Researcher: The surface this binder covers, on a transglycosylase from Paenibacillus alvei, takes in a helical stretch, some neighbouring strands and the amino terminus. The binder is a 91-residue minibinder.

The target sequence is: MNCTCNQCKHEFDIDVQSRVLFDDVEEMYFTCPKCSEHYRVTVSNTDIRKKIKQIQKATADGNVNRMKKLKKQVNKMVEDLKEEVKNHG

The starting design is: DEEELFLSFLKAFASGEGGKNTNDYDVFDKIIKKVKKEGGEGSPEELAEKIFFKIARKMRKRMSEREYRAFTLALLALHDALYEYLKQKKS

Modelled complex:
Amino acid sequence: MNCTCNQCKHEFDIDVQSRVLFDDVEEMYFTCPKCSEHYRVTVSNTDIRKKIKQIQKATADGNVNRMKKLKKQVNKMVEDLKEEVKNHG
Amino acid sequence: DEEELFLSFLKAFASGEGGKNTNDYDVFDKIIKKVKKEGGEGSPEELAEKIFFKIARKMRKRMSEREYRAFTLALLALHDALYEYLKQKKS
């Protein structure tokens, strides 16, 4: 998958990487290979990653109602995690 | 094209500008027009769902498992953005 860097306008193929921030909290991100601009895609913990798997299955099954229910749950969980990441010192 | 829409949205989603998606409207209009031509008239909710599943199926075929896991939340955010855009356009 290809994108254009907002900072330096370099076109590159996205190479998604991950790193552990603390405990079971991971960041998934990619960087511009020319200027090193950092693009955070998401943060997740173990519970969020389990929900993502459930969402993927519901989406593949075409189960709209389940996908929407899981989306609400995971969005709340991710917002709570973002606050925890901000406060982690 | 579905891939084009997702890639445009993903860049905005991951750019650190978070929540600023106004530059994606031309791409939204292209895919909405395509889905309507394929007999996909309906409420904003129904159209957003049809577009979402069309994009998700295509991206699942083109993405690695790692990419798909990383981008699942971006796909869900795109669904919300499509729904909100379609609501505004209909009003």

Modeller: All the structures and binding effects we discuss are computed predictions, and none is a measurement. Binder helix 1 lies against the target's amino terminus and strands, helix 4 against its helical region, and helix 5 spans both. Mutations are always in the binder, and each mutant is compared with the running best, initially the starting design.

Researcher: Take K11N/E49F/D80A. Lys11 grazes target Cys3, Thr4 and Asn6, while Glu49 and Asp80 form salt bridges with target Lys68 and Lys71.

Modeller: Predicted binding is greatly reduced. Asn11 hydrogen bonds to the backbone of target Thr4 and Phe49 packs against the helical region, but both salt bridges disappear, as does the one from binder Glu45. Losing acidic partners for those lysines probably hurts, though the mutations aren't separated.

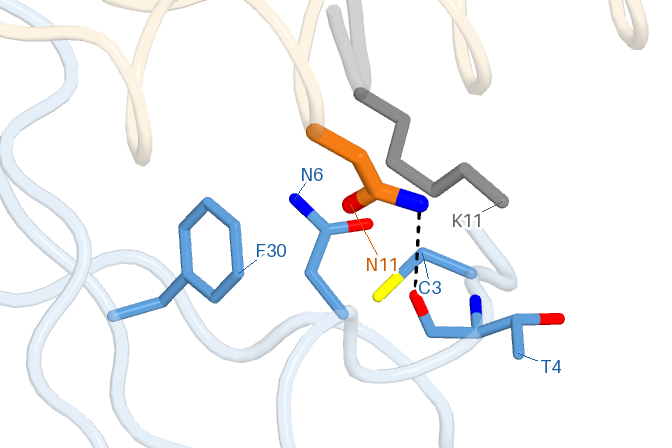
K11N is shown near target Cys3, Thr4 and Asn6, with the old side chain gray, the new one orange and target residues blue. In every panel, a dashed line is a polar contact in that particular model; only those that persist from model to model count as bonds in the text.

Researcher: What about R66E? Arg66, in helix 5, hydrogen bonds to target Ser18 and the backbone of Val16.

Modeller: Predicted binding is essentially unchanged, so the starting design stays. Glu66 only brushes target Val16 and Met28, suggesting that the arginine's hydrogen bonds contribute little.

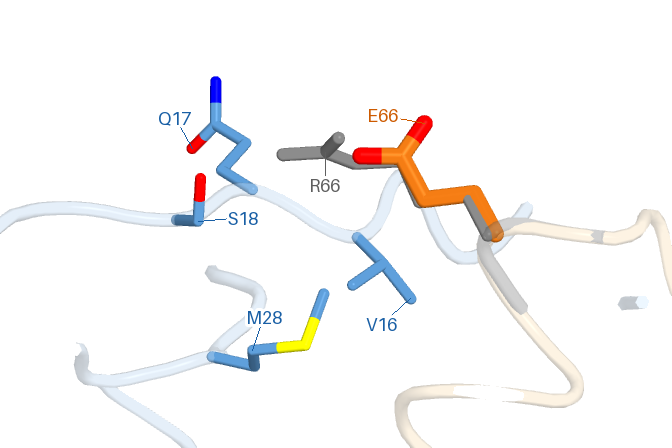
R66E is shown with target Val16, Gln17, Ser18 and Met28.

Researcher: In E45D/M63E/F71M, Glu45 pairs with target Lys68, Met63 rests on target Met1, and Phe71 sits against target Met1, Val16 and Val41.

Modeller: This mutant has reduced predicted binding. Asp45 keeps the salt bridge, but Glu63 has no stable contact and Met71 hardly reaches target Met1. A flexible methionine may cover that hydrophobic patch less well than a ring.

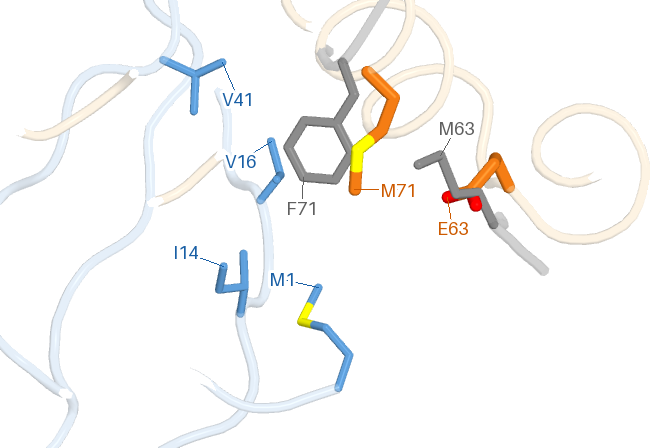
F71M and M63E are shown with target Met1, Val16 and Val41.

Researcher: And L7Y/K11S/L76Y? Leu7 contacts target Met1, Lys11 skims the nearby residues, and Leu76 nestles among target Ile55, Met67 and Lys71.

Modeller: Predicted binding is sharply reduced, despite new hydrogen bonds from Ser11 and Tyr76. Tyr7 still meets target Met1, but binder Thr72 and Leu73 lose packing on target Ile55 and Ile52. The bulky Tyr76 may wedge helix 5 away.

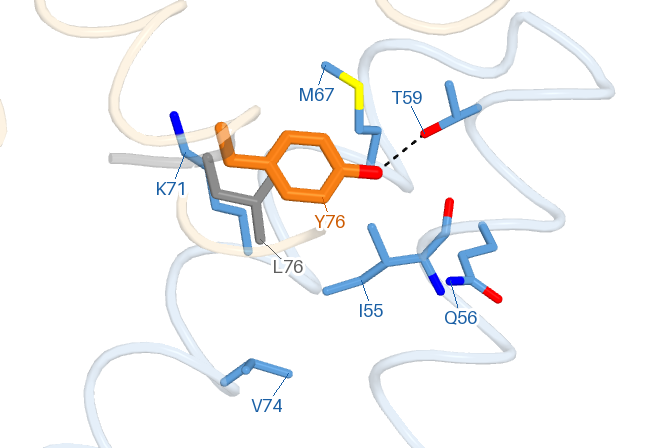
L76Y is shown with target Ile55, Thr59, Met67 and Lys71.

Researcher: How does L76V fare alone, replacing the leucine that meets target Ile55, Met67 and Lys71?

Modeller: Predicted binding is greatly reduced, and the complex has no reliable placement, so its contacts can't be read. Valine is shorter, branches near the backbone and favors helices less, so it plausibly cannot fill the site.

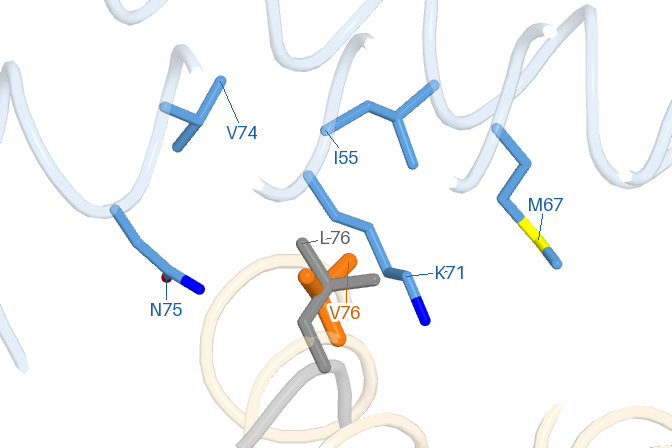
L76V is shown with target Ile55, Met67 and Lys71.

Researcher: Consider Y68W/A70P/F71H, all in helix 5. Tyr68 lies on target Gln56, Ala70 on target Val16 and Met28, and Phe71 on the hydrophobic patch.

Modeller: The result is heavily reduced predicted binding. Trp68 and Pro70 keep their partners, while His71 only grazes target Val16. Proline may distort the helix, and histidine is rather polar for that patch; either could be responsible.

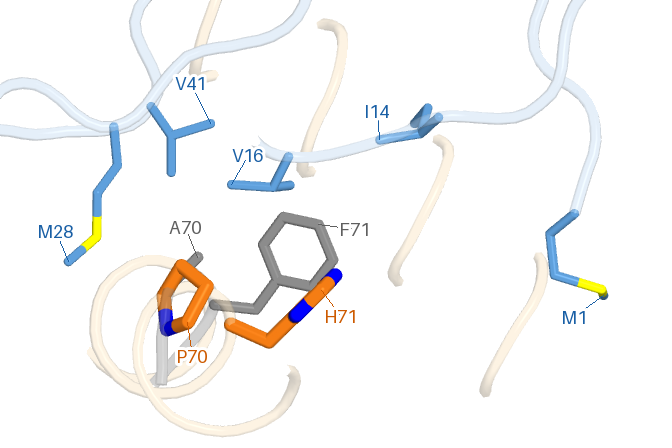
A70P and F71H are shown with target Met1, Val16, Met28 and Val41.

Researcher: What happens with F52Y/R66K/L76E? Phe52 packs against target Thr59 and Met67, Arg66 bonds to target Val16 and Ser18, and Leu76 sits by target Ile55, Met67 and Lys71.

Modeller: Predicted binding is about the same, and nothing is adopted. Tyr52 adds a hydrogen bond to target Thr59, Lys66 retains the backbone bond, and Glu76 keeps all three of leucine's partners. Length and shape may matter more than hydrophobicity at 76, although the other mutations could mask a cost.

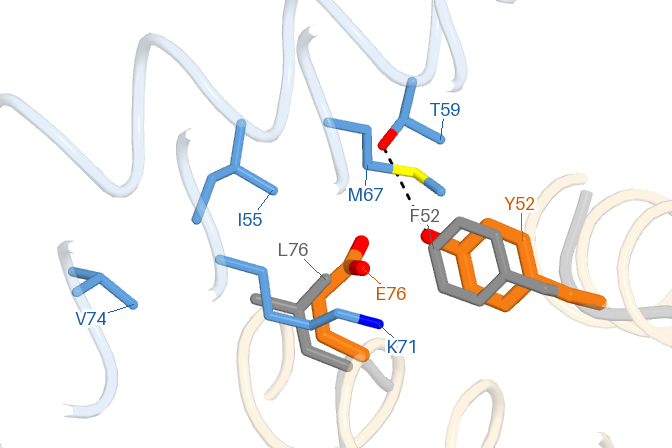
L76E and F52Y are shown with target Ile55, Thr59, Met67 and Lys71.

Researcher: And L73Q, where the leucine contacts target Thr42, Ile52 and Val74?

Modeller: That leaves predicted binding effectively unchanged, so Leu73 stays. Gln73 gives up target Val74 but packs on the other two and hydrogen bonds to Thr42, perhaps an even trade.

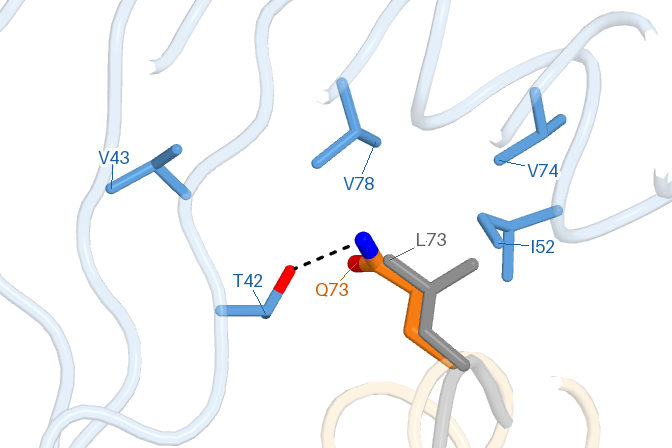
L73Q is shown with target Thr42, Ile52 and Val74.

Researcher: Take K11S/F53L/F71L. Lys11 makes its light contacts, Phe53 covers target Thr59, Gly62 and Val64, and Phe71 covers target Met1, Val16 and Val41.

Modeller: Predicted binding is much reduced. Ser11 hydrogen bonds to target Thr4 and Asn6, but Leu53 scarcely reaches its patch and Leu71 has no lasting contact. Leucine seems too small to stand in for these rings.

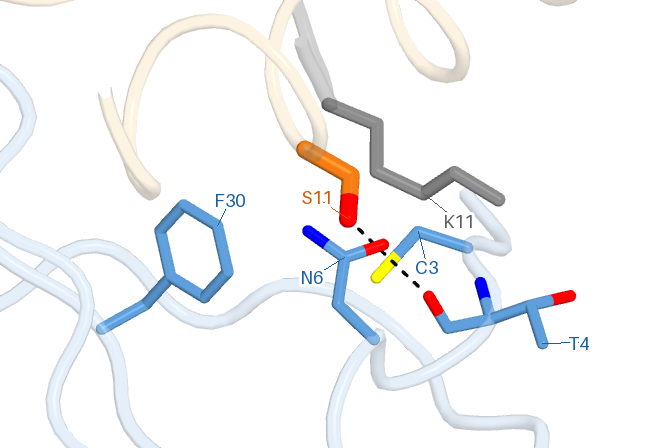
K11S is shown with target Cys3, Thr4 and Asn6.

Researcher: What about R69D? Arg69, in helix 5, makes only glancing contact with target Ile52 and Gln56.

Modeller: Predicted binding is improved, and this becomes the running best. Asp69 forms a salt bridge with target Lys53 and a hydrogen bond to Gln56, and binder Glu65 now pairs with Lys53 too. An acid likely suits this basic stretch better than another positive charge.

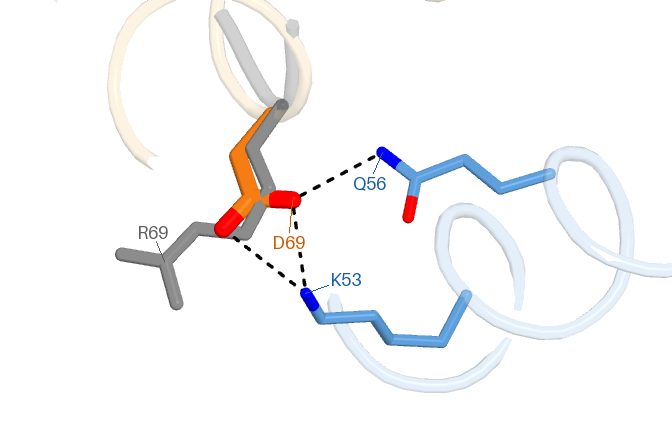
R69D is shown with target Lys53 and Gln56.

Researcher: On that background, consider A70D/A74V/L76V. Ala70 touches target Met28, Ala74 has no stable contact, and Leu76 has its usual three partners.

Modeller: Here predicted binding is reduced, and the binder shifts. Val74 reaches target Val41, but Asp70 only skims target Ser18 and Met28, and Val76 loses target Ile55 and Met67. That fits valine being too short, though Asp70 may contribute.

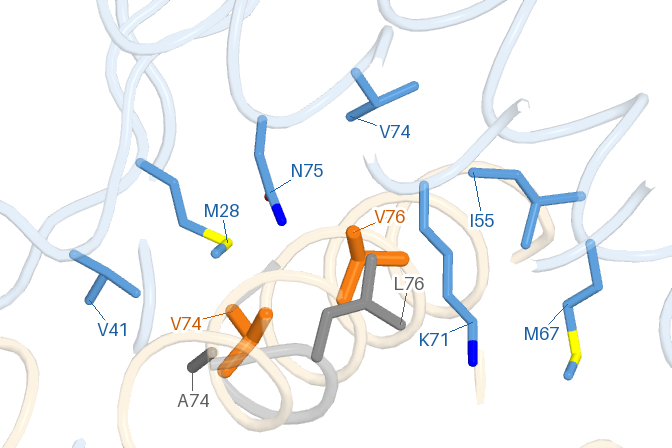
L76V and A74V are shown with target Val41, Ile55, Met67 and Lys71.

Researcher: How about S8D/S15A/G18L? Ser15, in helix 1, grazes target Asn6 and Tyr39, while Ser8 and Gly18 have no regular partners.

Modeller: This mutant shows improved predicted binding and takes over as the running best. Ala15 packs on target Phe30 and Tyr39, Leu18 on target Asn6, and Asp8 brushes target Asn2. The added nonpolar packing may outweigh hydrogen bonds lost by binder Lys11, but no single mutation can be credited.

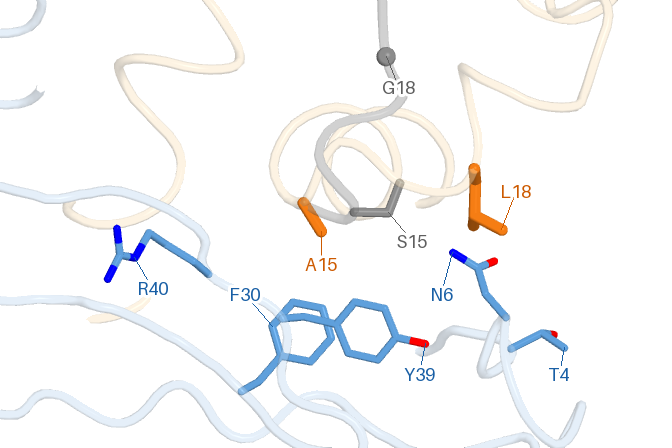
G18L and S15A are shown with target Asn6, Phe30 and Tyr39, the old binder laid onto the new pose.

Researcher: In L10F/A12V/Y68L, neither Leu10 nor Ala12 contacts the target consistently, and Tyr68 lies on target Gln56.

Modeller: Predicted binding is strongly reduced. Phe10 reaches target Met1, Val12 stays out of contact and Leu68 keeps target Gln56. Binder Ala15 and Phe71 lose target Phe30 and Val16, respectively. Extra bulk may disturb the binder's own packing, but the contacts don't settle it.

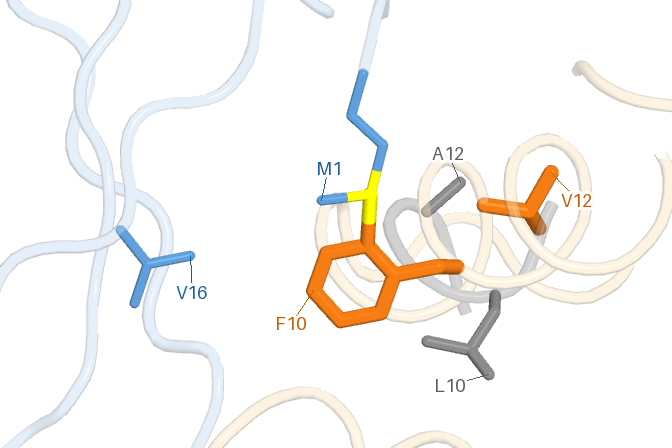
L10F and A12V are shown with target Met1 and Val16.

Researcher: And A56V? Ala56, in helix 4, only just meets target Thr59.

Modeller: Predicted binding is greatly reduced. Val56 now packs on target Thr59, but binder Phe52 loses that contact and Ala15 leaves target Phe30. There is probably too little room for a branched side chain.

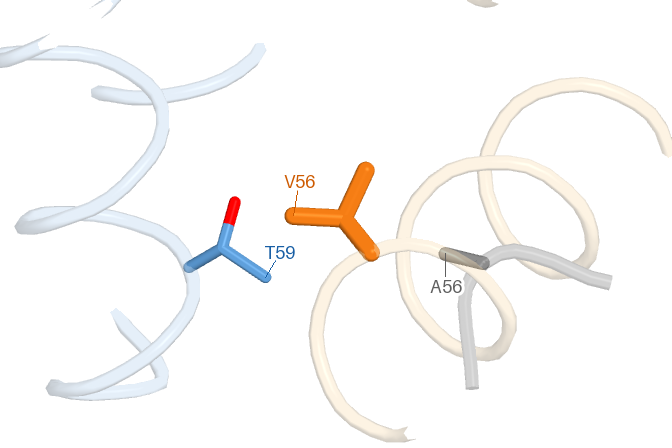
A56V is shown with target Thr59.

Researcher: Take E49A/R66S/D69A. Glu49 contacts target Val64 and Lys68, Arg66 now lies on target Val16 and Met28, and Asp69 engages target Lys53 and Gln56.

Modeller: The binder moves, and predicted binding is substantially reduced. Ala49 loses contact, Ser66 grazes target Glu26 and Met28, and Ala69 rests on target Ile52. Since position 66 tolerated substitution earlier, the two lost salt bridges are the likelier cause.

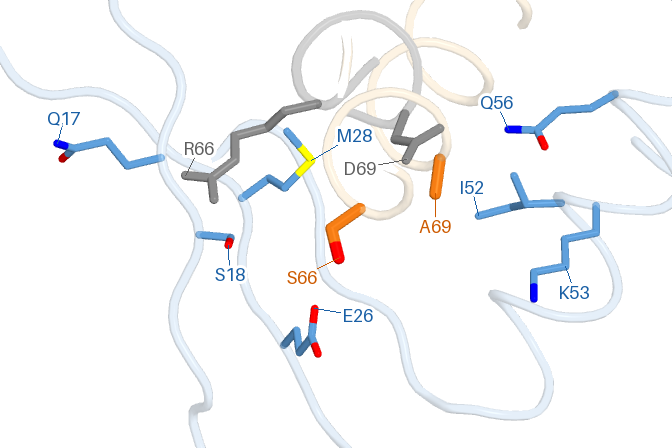
D69A and R66S are shown with target Met28, Ile52, Lys53 and Gln56.

Researcher: What does A70D do alone? Ala70 sits against target Val16 and Met28.

Modeller: It gives greatly reduced predicted binding and a shifted pose. Asp70 keeps target Met28 but loses Val16, and binder Ala15 and Phe53 lose contacts farther away. A carboxylate is probably costly to bury against this nonpolar spot.

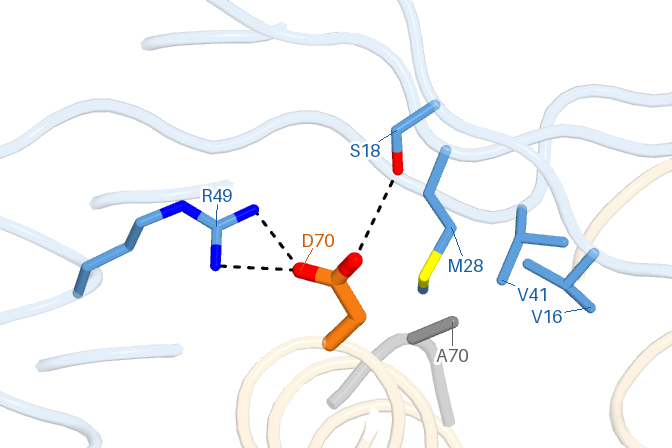
A70D is shown with target Val16, Ser18 and Met28.

Researcher: Consider F53L/R66W/D69E. Phe53 covers target Thr59, Gly62 and Val64, Arg66 lies on target Val16 and Met28, and Asp69 holds target Lys53 and Gln56.

Modeller: Predicted binding is reduced. Trp66 packs on the strands, but Leu53 keeps only target Val64, and Glu69 contacts target Met28 instead of its polar partners. The right charge may not suffice at 69 if the length is different.

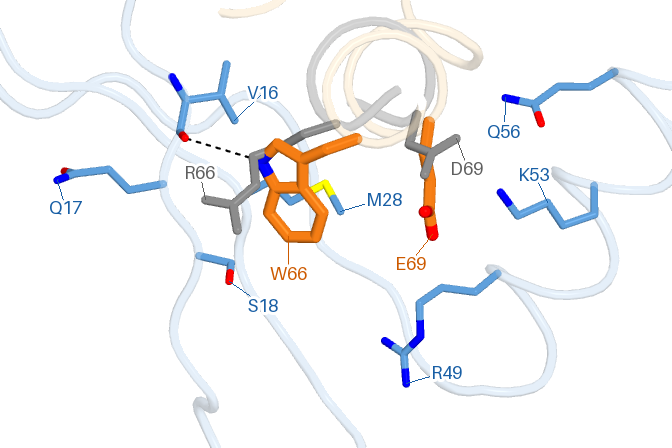
R66W and D69E are shown with target Val16, Met28, Lys53 and Gln56.

Researcher: And E49D/Y68T/A70W? Glu49 meets target Val64 and Lys68, Tyr68 target Gln56, and Ala70 target Val16 and Met28.

Modeller: Reduced predicted binding comes with a change of pose. Asp49 keeps only its salt bridge, and Thr68 hardly meets target Gln56. Trp70 spreads over a wider area, including target Glu26, Met28 and Thr42, but its bulk may displace the binder.

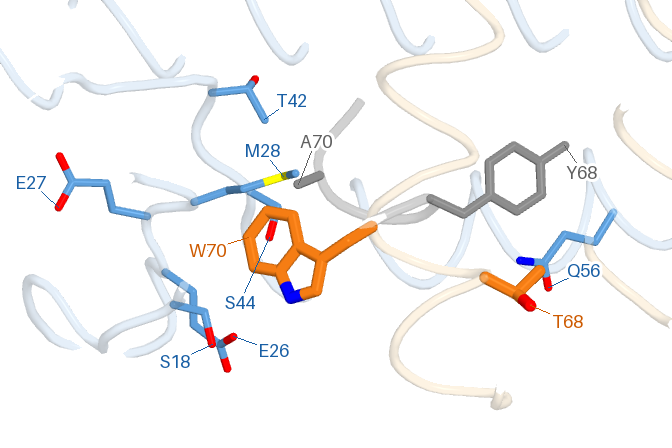
A70W and Y68T are shown with target Glu26, Met28, Thr42 and Gln56.

Researcher: What about M63S/E67L/L76V? Met63 now has no stable contact, Glu67 brushes target Ile14, and Leu76 packs against target Ile55 and Lys71.

Modeller: Predicted binding is sharply reduced, and the binder repositions. Ser63 grazes target Met1 and Leu67 packs on target Met1 and Val16, but Val76 loses target Ile55. Valine is the likely problem, given its effect alone.

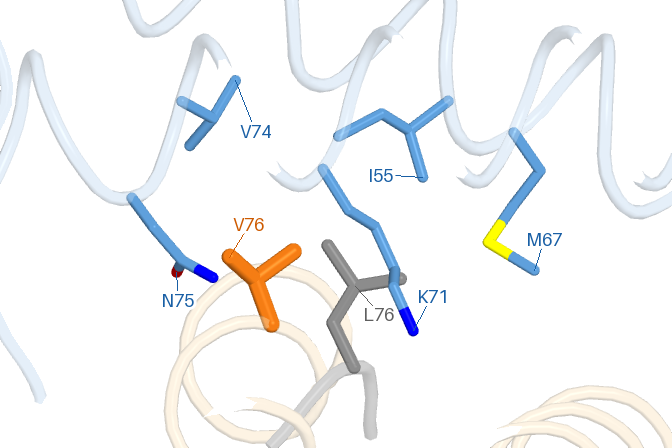
L76V is shown with target Ile55, Lys71 and Asn75.

Researcher: Which design comes out best overall?

Modeller: The one carrying S8D/S15A/G18L/R69D. Its predicted binding is greatly improved over the start, and its interface is modelled with confidence.

Its sequence is: DEEELFLDFLKAFAAGELGKNTNDYDVFDKIIKKVKKEGGEGSPEELAEKIFFKIARKMRKRMSEREYDAFTLALLALHDALYEYLKQKKS

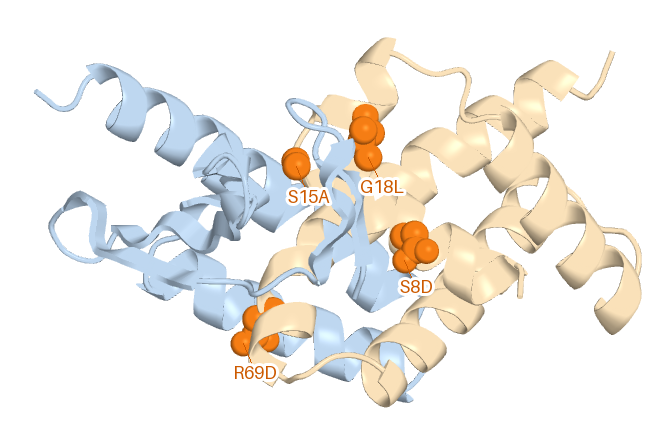
The whole final complex is shown, target pale blue and binder pale orange, with side chains that differ from the start as orange spheres.

Researcher: So what does this target want from a binder?

Modeller: The predictions favor acids facing its lysines: binder Glu45 and Glu49 for target Lys68, Asp80 for target Lys71, and Glu65 and Asp69 for target Lys53. Only Asp69 has support from a single mutation.

They also favor closely fitted packing. That means aromatic rings at binder 52, 53 and 71, and a leucine-length side chain at 76 against target Ile55 and Lys71. Alanine suits the tight spots at binder 56 and 70, while Ala15 and Leu18, introduced together with Asp8, cover target Phe30, Tyr39 and Asn6. Binder 66 looks permissive, and 73 accepts glutamine.

They argue against valine at 56 or 76, aspartate at 70 and, less directly, bulk at 70 or 76, smaller replacements for the rings and removal of the acids. A new local contact is seldom worthwhile in these predictions if it unseats the rest of the interface.